Side-chain replacements in a nanobody against a GCN5-related N-acetyltransferase

The target is a GCN5-related N-acetyltransferase from Puniceispirillum: MTEITTKRLILRQATSRDKSTLVREIGAWDVARWLTRVPYPYTEHHADEFLHIIKDQPFNINIFRQHKLIGGVVLTTDADTQSYELGYWLGASHWGHGYATEAARAFLDIVQKTLDATYIKASYITGNEASAHVLNKLGFQETGTEETYCLPRKKMVTCVTLRLATNI

The starting nanobody binder, numbered sequentially along its chain, is: EVQLVESGGGLVQAGESLRLSCAASGSISFFSFTGWYRQPPGKQREGVAAIANDDDTDYAESVKGRFAISKANAKNTVYLQMNSLRPEDTAVYYCKVFLGFRDYWGQGTQVTVSS

Folding the sequences together gives this model.
């Protein structure tokens, strides 16, 4: 996957040079507690596994600002239904600048032109107002709620579920 | 790549017990967690129980105290012990894992609880 450039950001795959920043940024509790599938504590071993896995996953990329990793954006897949789900995160010190919306919009523009999908799913843990706001700006509409396991919290949580219909 | 097969469902009377099994095609020690979900008739699929790699467990409020999740790594199997079953527990039950940024589901097993 070639890199994606926005007004302020570059979206590209992380490399081993980004490992320490990745561990620090996604491994902060203020970030990890909102991500149901991220191990906590997040270790260098977890980062090594991530860096290996993304080599075969063109839609699993990171968000860079001024050459520094600040977050990630990914499509996960459901093997049973072959559906796609948007995931994204930003390091806590990078919140409040519109970076998540900017990155996810550019990412989704490429995804919608590349993949033959009727819709894209998303979800957020109840109480994550920032994620709710981002998803609303991107045009996602709520479809319900579900109970799911949150690995960092080690407990079941309620998530709001949403979908985005592909345009034209 | 990962195959999950549920078994142990059936028709039972309220108050009875069932044990569901989820057999995995690979080592379950590689999964960060395994979850059990259910889909009641005409309703959305909902989470029921989960077990993490370190054996921590948690449950949906509606089943706490009645259901117990466990695993046997040597058998690559995750279990759901369902006690004191109620008609509201009637659903297709699925196991799920998340591995390599992909969700894997079993085919489901039907549990029907009659009064």
């Amino acid at each position: 996957m070639t890199e994606i450039t926005t007004k302020r950001l570059i979206l590209r795959q992380a490399t081993s040079r980004d490992k320490s920043t990745l561990v620090r940024e996604i491994g902060a509790w203020d970030v990890a507690r909102w991500l149901t599938r991220v191990p906590y504590p997040y270790t260098e071993h977890h980062a090594d596994e991530f860096l290996h896995i993304i080599k075969d996953q063109p839609f699993n990329i990171n968000i860079f600002r001024q050459h520094k990793l600040i977050g990630g954006v990914v499509l996960t897949t459901d093997a049973d239904t072959q559906s796609y789900e948007l995931g994204y995160w930003l390091g806590a010190s990078h919140w409040g600048h519109g970076y998540a919306t900017e990155a996810a919009r550019a990412f989704l523009d490429i995804v919608q032109k590349t993949l033959d999908a009727t819709y894209i799913k998303a979800s957020y843990i109840t109480g994550n107002e920032a994620s709710a706001h981002v998803l609303n700006k991107l045009g996602f509409q709520e479809t319900g709620t579900e109970e799911t396991y949150c690995l960092p919290r080690k407990k079941m949580v309620t998530c709001v579920t949403l979908r985005l219909a592909t345009n034209i | 790549e990962v195959q999950l097969v549920e078994s142990g469902g059936g028709l039972v009377q309220a108050g009875e017990s069932l044990r569901l099994s989820c057999a995995a095609s690979g080592s379950i020690s590689f999964f960060s967690f395994t979850g059990w979900y259910r889909q009641p008739p005409g309703k959305q699929r909902e989470g029921v129980a989960a077990i993490a790699n370190d054996d921590d467990t948690d449950y949906a409020e509606s089943v706490k105290g009645r259901f117990a999740i466990s695993k046997a790594n040597a058998k690559n199997t995750v279990y759901l012990q369902m006690n004191s079953l109620r008609p509201e527990d009637t659903a297709v039950y699925y196991c799920k894992v998340f591995l390599g940024f992909r969700d894997y589901w079993g085919q489901g097993t039907q549990v029907t609880v009659s009064s």

Nothing here is measured at the bench; every structure and change in binding is a computed prediction.

1. How does p.Phe33Tyr, in the binder's CDR1, affect binding? Negatively, according to the prediction. Phe33 rests against the target's Tyr149 and Leu151, whereas tyrosine keeps only Tyr149. In CDR3, binder Phe101 also loses touch with target Ile53, Gln57 and Thr76. The added hydroxyl may suit this largely nonpolar patch poorly and shift the binder. The starting design remains the running best.

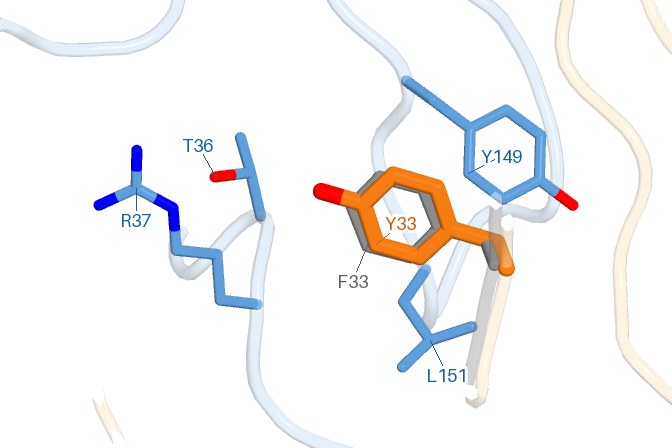
Binder replacement p.Phe33Tyr is shown with the old side chain gray, the new one orange, and target Thr36, Arg37, Tyr149 and Leu151 blue. These views use one predicted model apiece and draw its polar contacts as dashes; the text counts only contacts that most of the models share.

2. How would binding shift with p.Asp58Glu in CDR2 and p.Asp103Thr in CDR3? It is predicted to weaken sharply. Binder Asp58 lies against target Lys155 and Met156, hydrogen bonding to the latter's backbone. Binder Asp103 forms a salt bridge with target Arg37 and backbone hydrogen bonds with Thr77 and Ala79. The variant cannot be placed reliably on the target, so its contacts are unknown. Losing the charge opposite Arg37 is a plausible cause, though the longer glutamate may contribute. Neither replacement is kept.

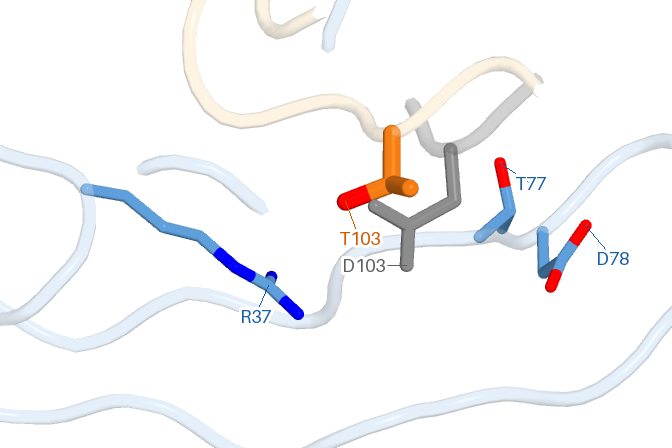
Binder replacement p.Asp103Thr is shown with target Arg37, Thr77 and Asp78.

3. Could p.Tyr104Arg in CDR3 boost affinity? No, it is expected to reduce it. Both side chains touch target Ala79. Nearby, binder Trp105 gains a backbone hydrogen bond to target Asp80, while binder Arg102 stops leaning on target Thr77. These small exchanges do not clearly explain the decline, though a flexible, charged chain may fit here less well than a neutral ring. Tyr104 stays.

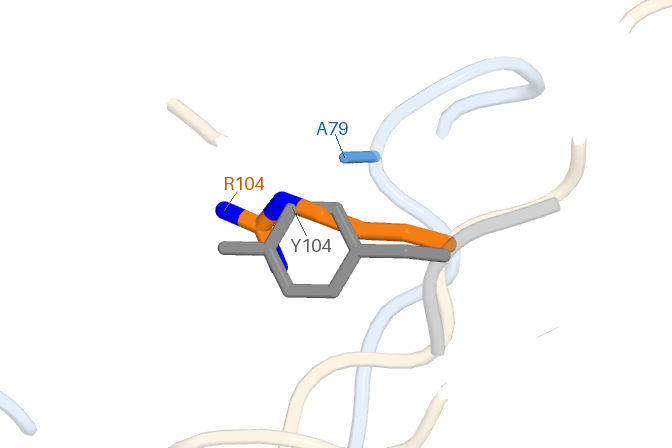
Binder replacement p.Tyr104Arg is shown beside target Ala79.

4. Are p.Asp54Glu and p.Asp56Tyr in CDR2 worth making? Not for binding, as little change is expected. Both aspartates form salt bridges with target Lys154. Afterwards, Glu54 has no lasting contact and Tyr56 simply lies against the lysine; binder Arg102 also comes off target Thr77. The bridges may be worth little, as is common for charges exposed to water, or the tyrosine's packing may offset their loss. The running best is unchanged.

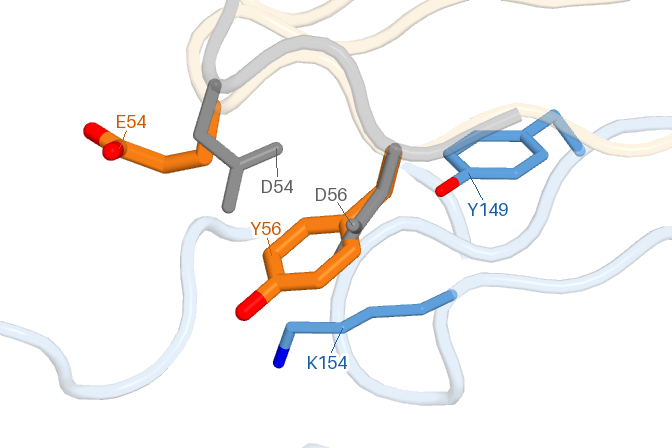
Binder replacements p.Asp54Glu and p.Asp56Tyr are shown with target Tyr149 and Lys154.

5. Is the variant with p.Phe33Asp and p.Phe101Met predicted to bind more strongly? No, it appears to bind more weakly. Binder Phe101 nestles among target Phe50, Ile53, Gln57, Asn60 and Thr76, and its backbone pairs with that of Thr77. Methionine retains only Ile53. Binder Asp33 keeps target Tyr149 but loses Leu151. Elsewhere, binder Ala52, Phe98 and Gly100 shed contacts, although framework Tyr37 gains some with target Thr148 and Tyr149. Removing both rings probably leaves nonpolar surface poorly covered, but their shares cannot be separated. Both phenylalanines stay.

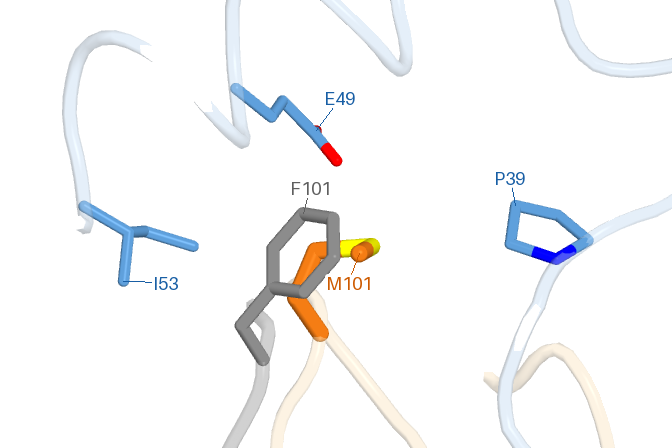
Binder replacement p.Phe101Met is shown with target Pro39, Glu49 and Ile53, with the old binder laid onto the new pose.

6. Does combining p.Ser32Asn in CDR1 with p.Asp56Glu help or harm binding? It helps, the prediction says. Binder Ser32 only grazes target Leu151, while the larger asparagine settles against it. Binder Glu56 still touches target Lys154 but gives up the salt bridge. Packing also lapses between binder Ala52 and target Tyr149, and between binder Arg102 and target Thr77. Better coverage of Leu151 could explain the gain, but neither replacement is tested alone. Both enter the running best.

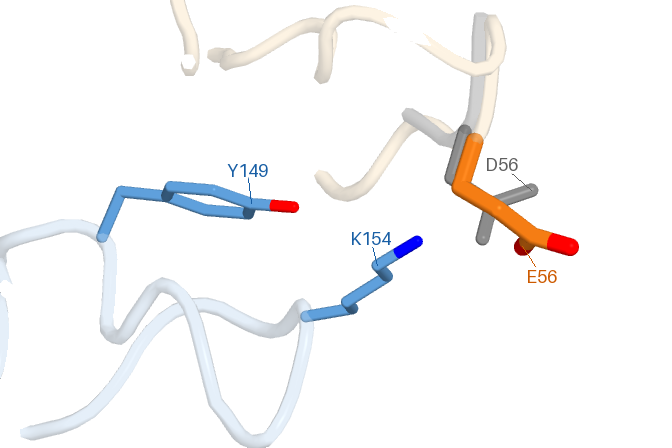
Binder replacement p.Asp56Glu is shown with target Tyr149 and Lys154.

7. What is the impact of p.Phe98Tyr and p.Gly100Thr, both in CDR3? The predicted effect is negative. Binder Phe98 touches target Arg37 and Thr76, but tyrosine keeps only Arg37, and binder Phe101 loses Thr76 too. Binder Thr100 preserves glycine's backbone hydrogen bond to target Gln57 and adds contact with Ile53. Either the tyrosine hydroxyl or the branched threonine may push the loop away from Thr76, outweighing that addition. The pair is dropped.

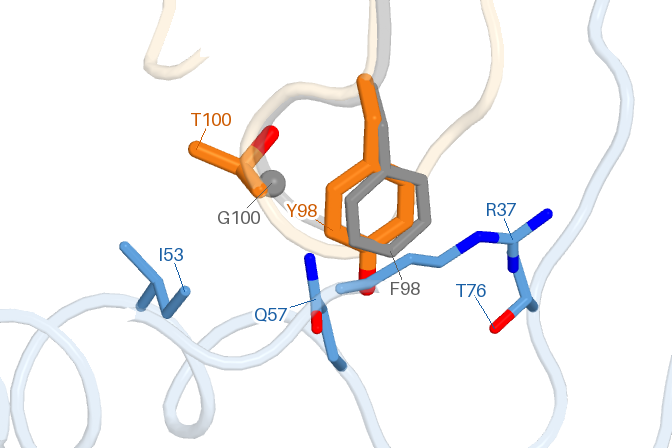
Binder replacements p.Phe98Tyr and p.Gly100Thr are shown with target Arg37, Ile53, Gln57 and Thr76.

8. How would binding change if the binder took on p.Tyr104Glu? It is expected to weaken greatly. Tyrosine rests on target Ala79, whereas glutamate finds no stable partner. The disturbance spreads along CDR3: Phe98 loses target Thr76, and Phe101 loses target Gln57 and its backbone bond to Thr77. Since arginine also fares worse here, the neutral ring may help seat the loop. Repulsion from target Asp78 and Asp80 could explain why an acid costs more. The running best keeps tyrosine.

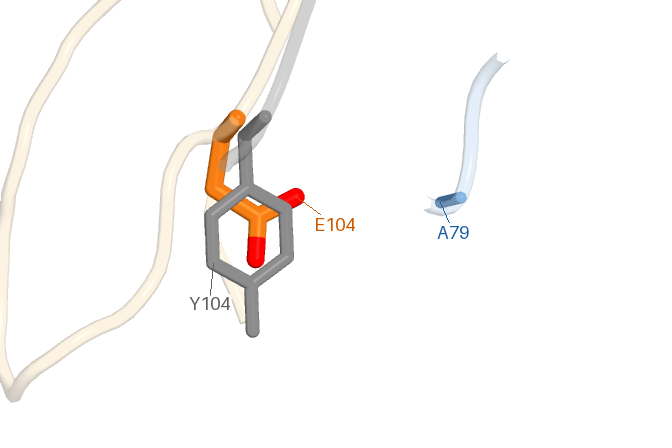
Binder replacement p.Tyr104Glu is shown beside target Ala79.

9. Could p.Arg102Val in CDR3 raise affinity? Yes, a gain is predicted. In the running best, Arg102 hydrogen bonds to target Thr77 and touches Ala79; valine keeps only Ala79. The contacts alone therefore do not explain the gain. Valine favors an extended backbone, so it may steady the stretch where binder residues 101 and 103 pair with the target's strand. This replacement earns the credit alone and is carried forward.

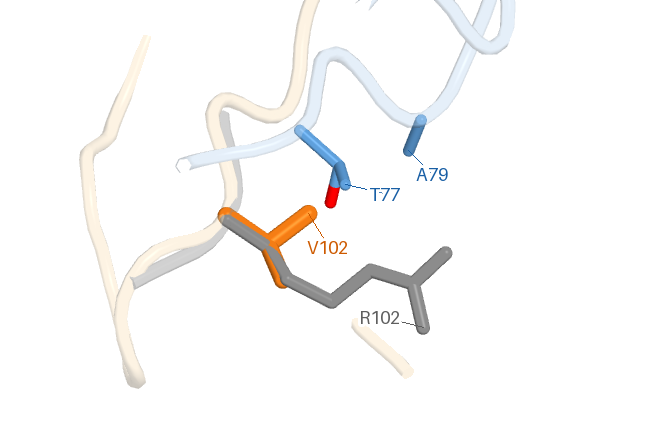
Binder replacement p.Arg102Val is shown with target Thr77 and Ala79.

10. Is it worth pairing p.Gly100Asp with p.Asp103Ser? Probably not, as binding is predicted to fall steeply. Binder Asp100 keeps the backbone bond to target Gln57 and reaches Ile53, and binder Asp58 picks up target Tyr149. Binder Ser103 retains the backbone bonds to target Thr77 and Ala79 but loses the Arg37 salt bridge and the contact with Asp78. Together with variant 2, this suggests that Asp103's charge matters, although a new acid beside nonpolar Ile53 may also be costly. Both replacements are discarded.

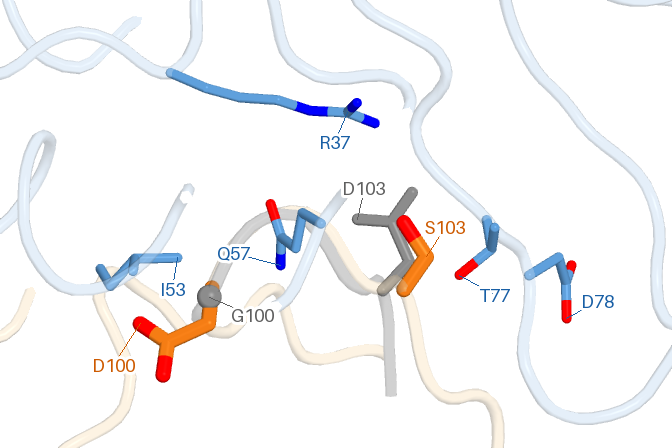
Binder replacements p.Gly100Asp and p.Asp103Ser are shown with target Arg37, Ile53, Gln57, Thr77 and Asp78.

11. Is a variant carrying p.Ala50Leu in CDR2 and p.Phe101Leu predicted to bind more tightly? No, it appears far weaker. Binder Ala50 sits against target Tyr149, and binder Phe101 fills the site around target Phe50 and Ile53. No trustworthy arrangement emerges for the variant, so its contacts cannot be read. Leucine might be too bulky at 50, a poor substitute for a flat ring at 101, or both. The running best stands.

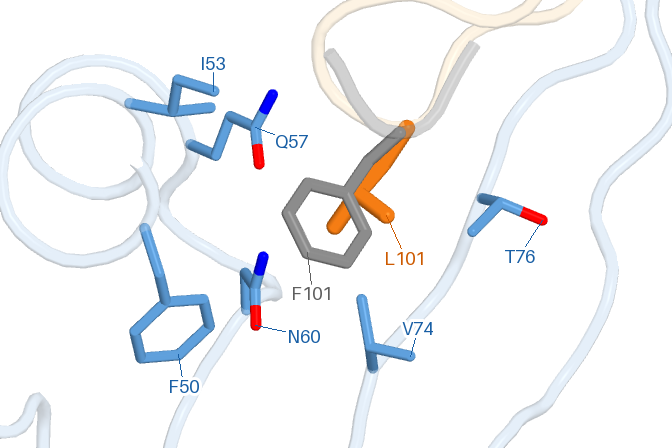
Binder replacement p.Phe101Leu is shown with target Phe50, Ile53, Gln57, Asn60, Val74 and Thr76.

12. Do p.Phe33Met and p.Ala50Trp together help or harm? They harm predicted binding severely. Binder Phe33 now touches target Arg37, Tyr149 and Leu151, of which methionine keeps only Tyr149. Binder Trp50 reaches target Met156 as well as Tyr149, which binder Asp58 also touches. However, binder Asn32 leaves Leu151, and framework Tyr37 and Gly47 lose their hydrogen bonds to target Thr148 and Glu147, respectively. The bulky indole may wedge the surfaces apart, though the missing phenyl ring could matter too. Neither replacement is retained.

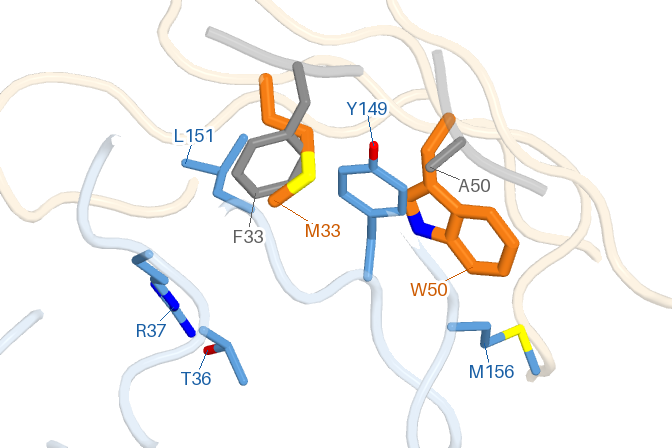
Binder replacements p.Phe33Met and p.Ala50Trp are shown with target Arg37, Tyr149, Leu151 and Met156.

13. What effect do p.Asn32Phe and p.Ala50Val have on binding? A strongly negative one, as modelled. Binder Phe32 fails to hold asparagine's contact with target Leu151, despite being more hydrophobic. Binder Val50 touches target Met156 in addition to Tyr149. Other CDR2 contacts shift, with Ala52 and Asp58 meeting target Tyr149 and Glu56 leaving target Lys154. Either larger side chain may fit badly, and both are left behind.

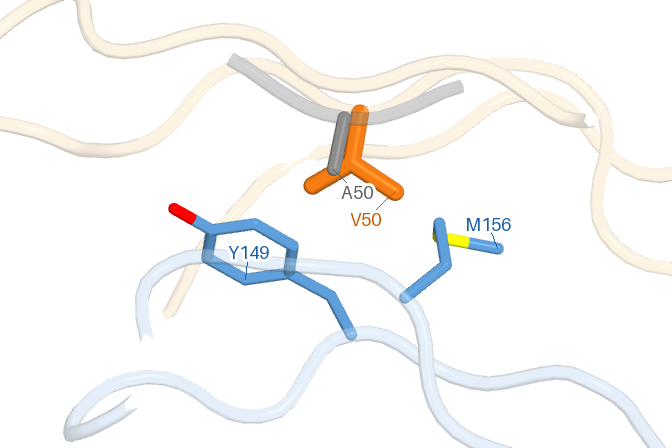
Binder replacement p.Ala50Val is shown with target Tyr149 and Met156.

14. How would binding respond to p.Ala50Val with p.Lys96Arg in CDR3? It is predicted to drop a long way. Binder Val50 again spans target Tyr149 and Met156, and binder Ala52 regains Tyr149. Binder Arg96 adds a hydrogen bond to target Thr148 but, like lysine, holds a positive charge near target Arg37. These added contacts do not explain the loss. Valine is shared with the previous variant, which casts suspicion on it without isolating it. The running best stays as it is.

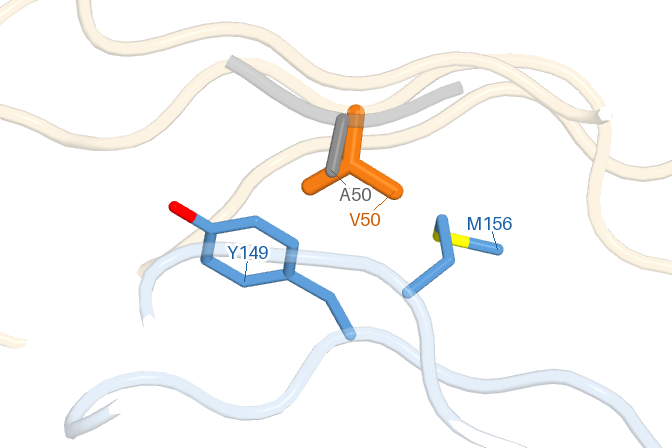
Target Tyr149 and Met156 are drawn beside binder replacement p.Ala50Val.

15. Could p.Ile28Leu in CDR1 and p.Gly100Ala strengthen binding? Yes, they are predicted to. Binder residue 28 has no persistent target contact in either form. Binder Ala100 keeps the backbone bond to target Gln57 and sets a methyl group against Ile53. Threonine and aspartate also reach Ile53 in variants that fare worse, so that contact alone guarantees nothing. Alanine may supply it without bulk or charge while stiffening the loop, though an indirect effect of Leu28 remains possible. Both replacements are kept.

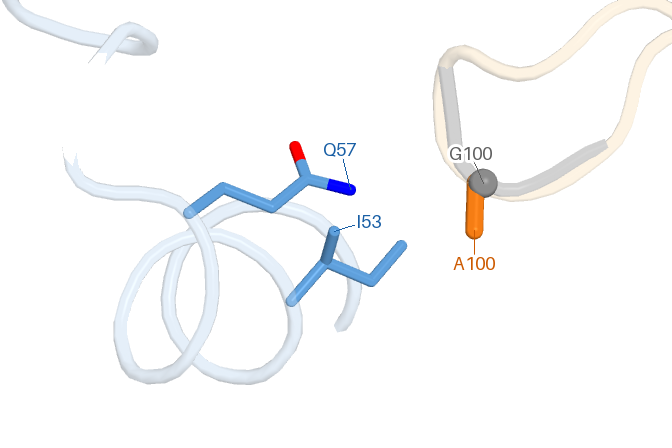
Binder replacement p.Gly100Ala is shown with target Ile53 and Gln57.

The best design overall carries p.Ile28Leu, p.Ser32Asn, p.Asp56Glu, p.Gly100Ala and p.Arg102Val. It is predicted to bind far better than the starting design, and its interface is modelled with confidence.

Its sequence is: EVQLVESGGGLVQAGESLRLSCAASGSLSFFNFTGWYRQPPGKQREGVAAIANDDETDYAESVKGRFAISKANAKNTVYLQMNSLRPEDTAVYYCKVFLAFVDYWGQGTQVTVSS

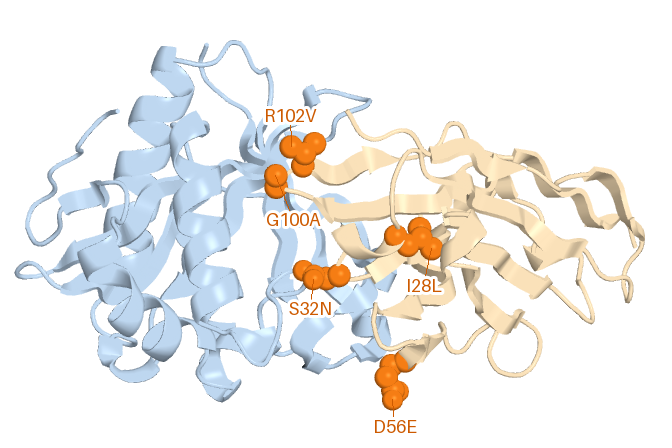
The whole final complex is shown with the target pale blue, the binder pale orange and the side chains that differ from the start as orange spheres.

Against this target, the predictions favor a CDR3 whose backbone pairs with target Thr77 and Ala79. Binder Phe101 fills the site by target Phe50 and Ile53, binder Asp103 balances target Arg37, and binder Phe98 and Tyr104 supply flanking rings. Compact nonpolar side chains suit the positions between them: valine at 102 and, less certainly, alanine at 100.

Around target Tyr149 and Leu151, the favored binder has Asn32, Phe33 and a small Ala50, supported by hydrogen bonds from its Tyr37, Gly47 and Asp58. Salt bridges to target Lys154 appear less important. The predictions argue against tyrosine at binder position 33 and either charge at 104. On the evidence of paired replacements only, they also discourage enlarging Ala50 or giving up Phe101 or Asp103.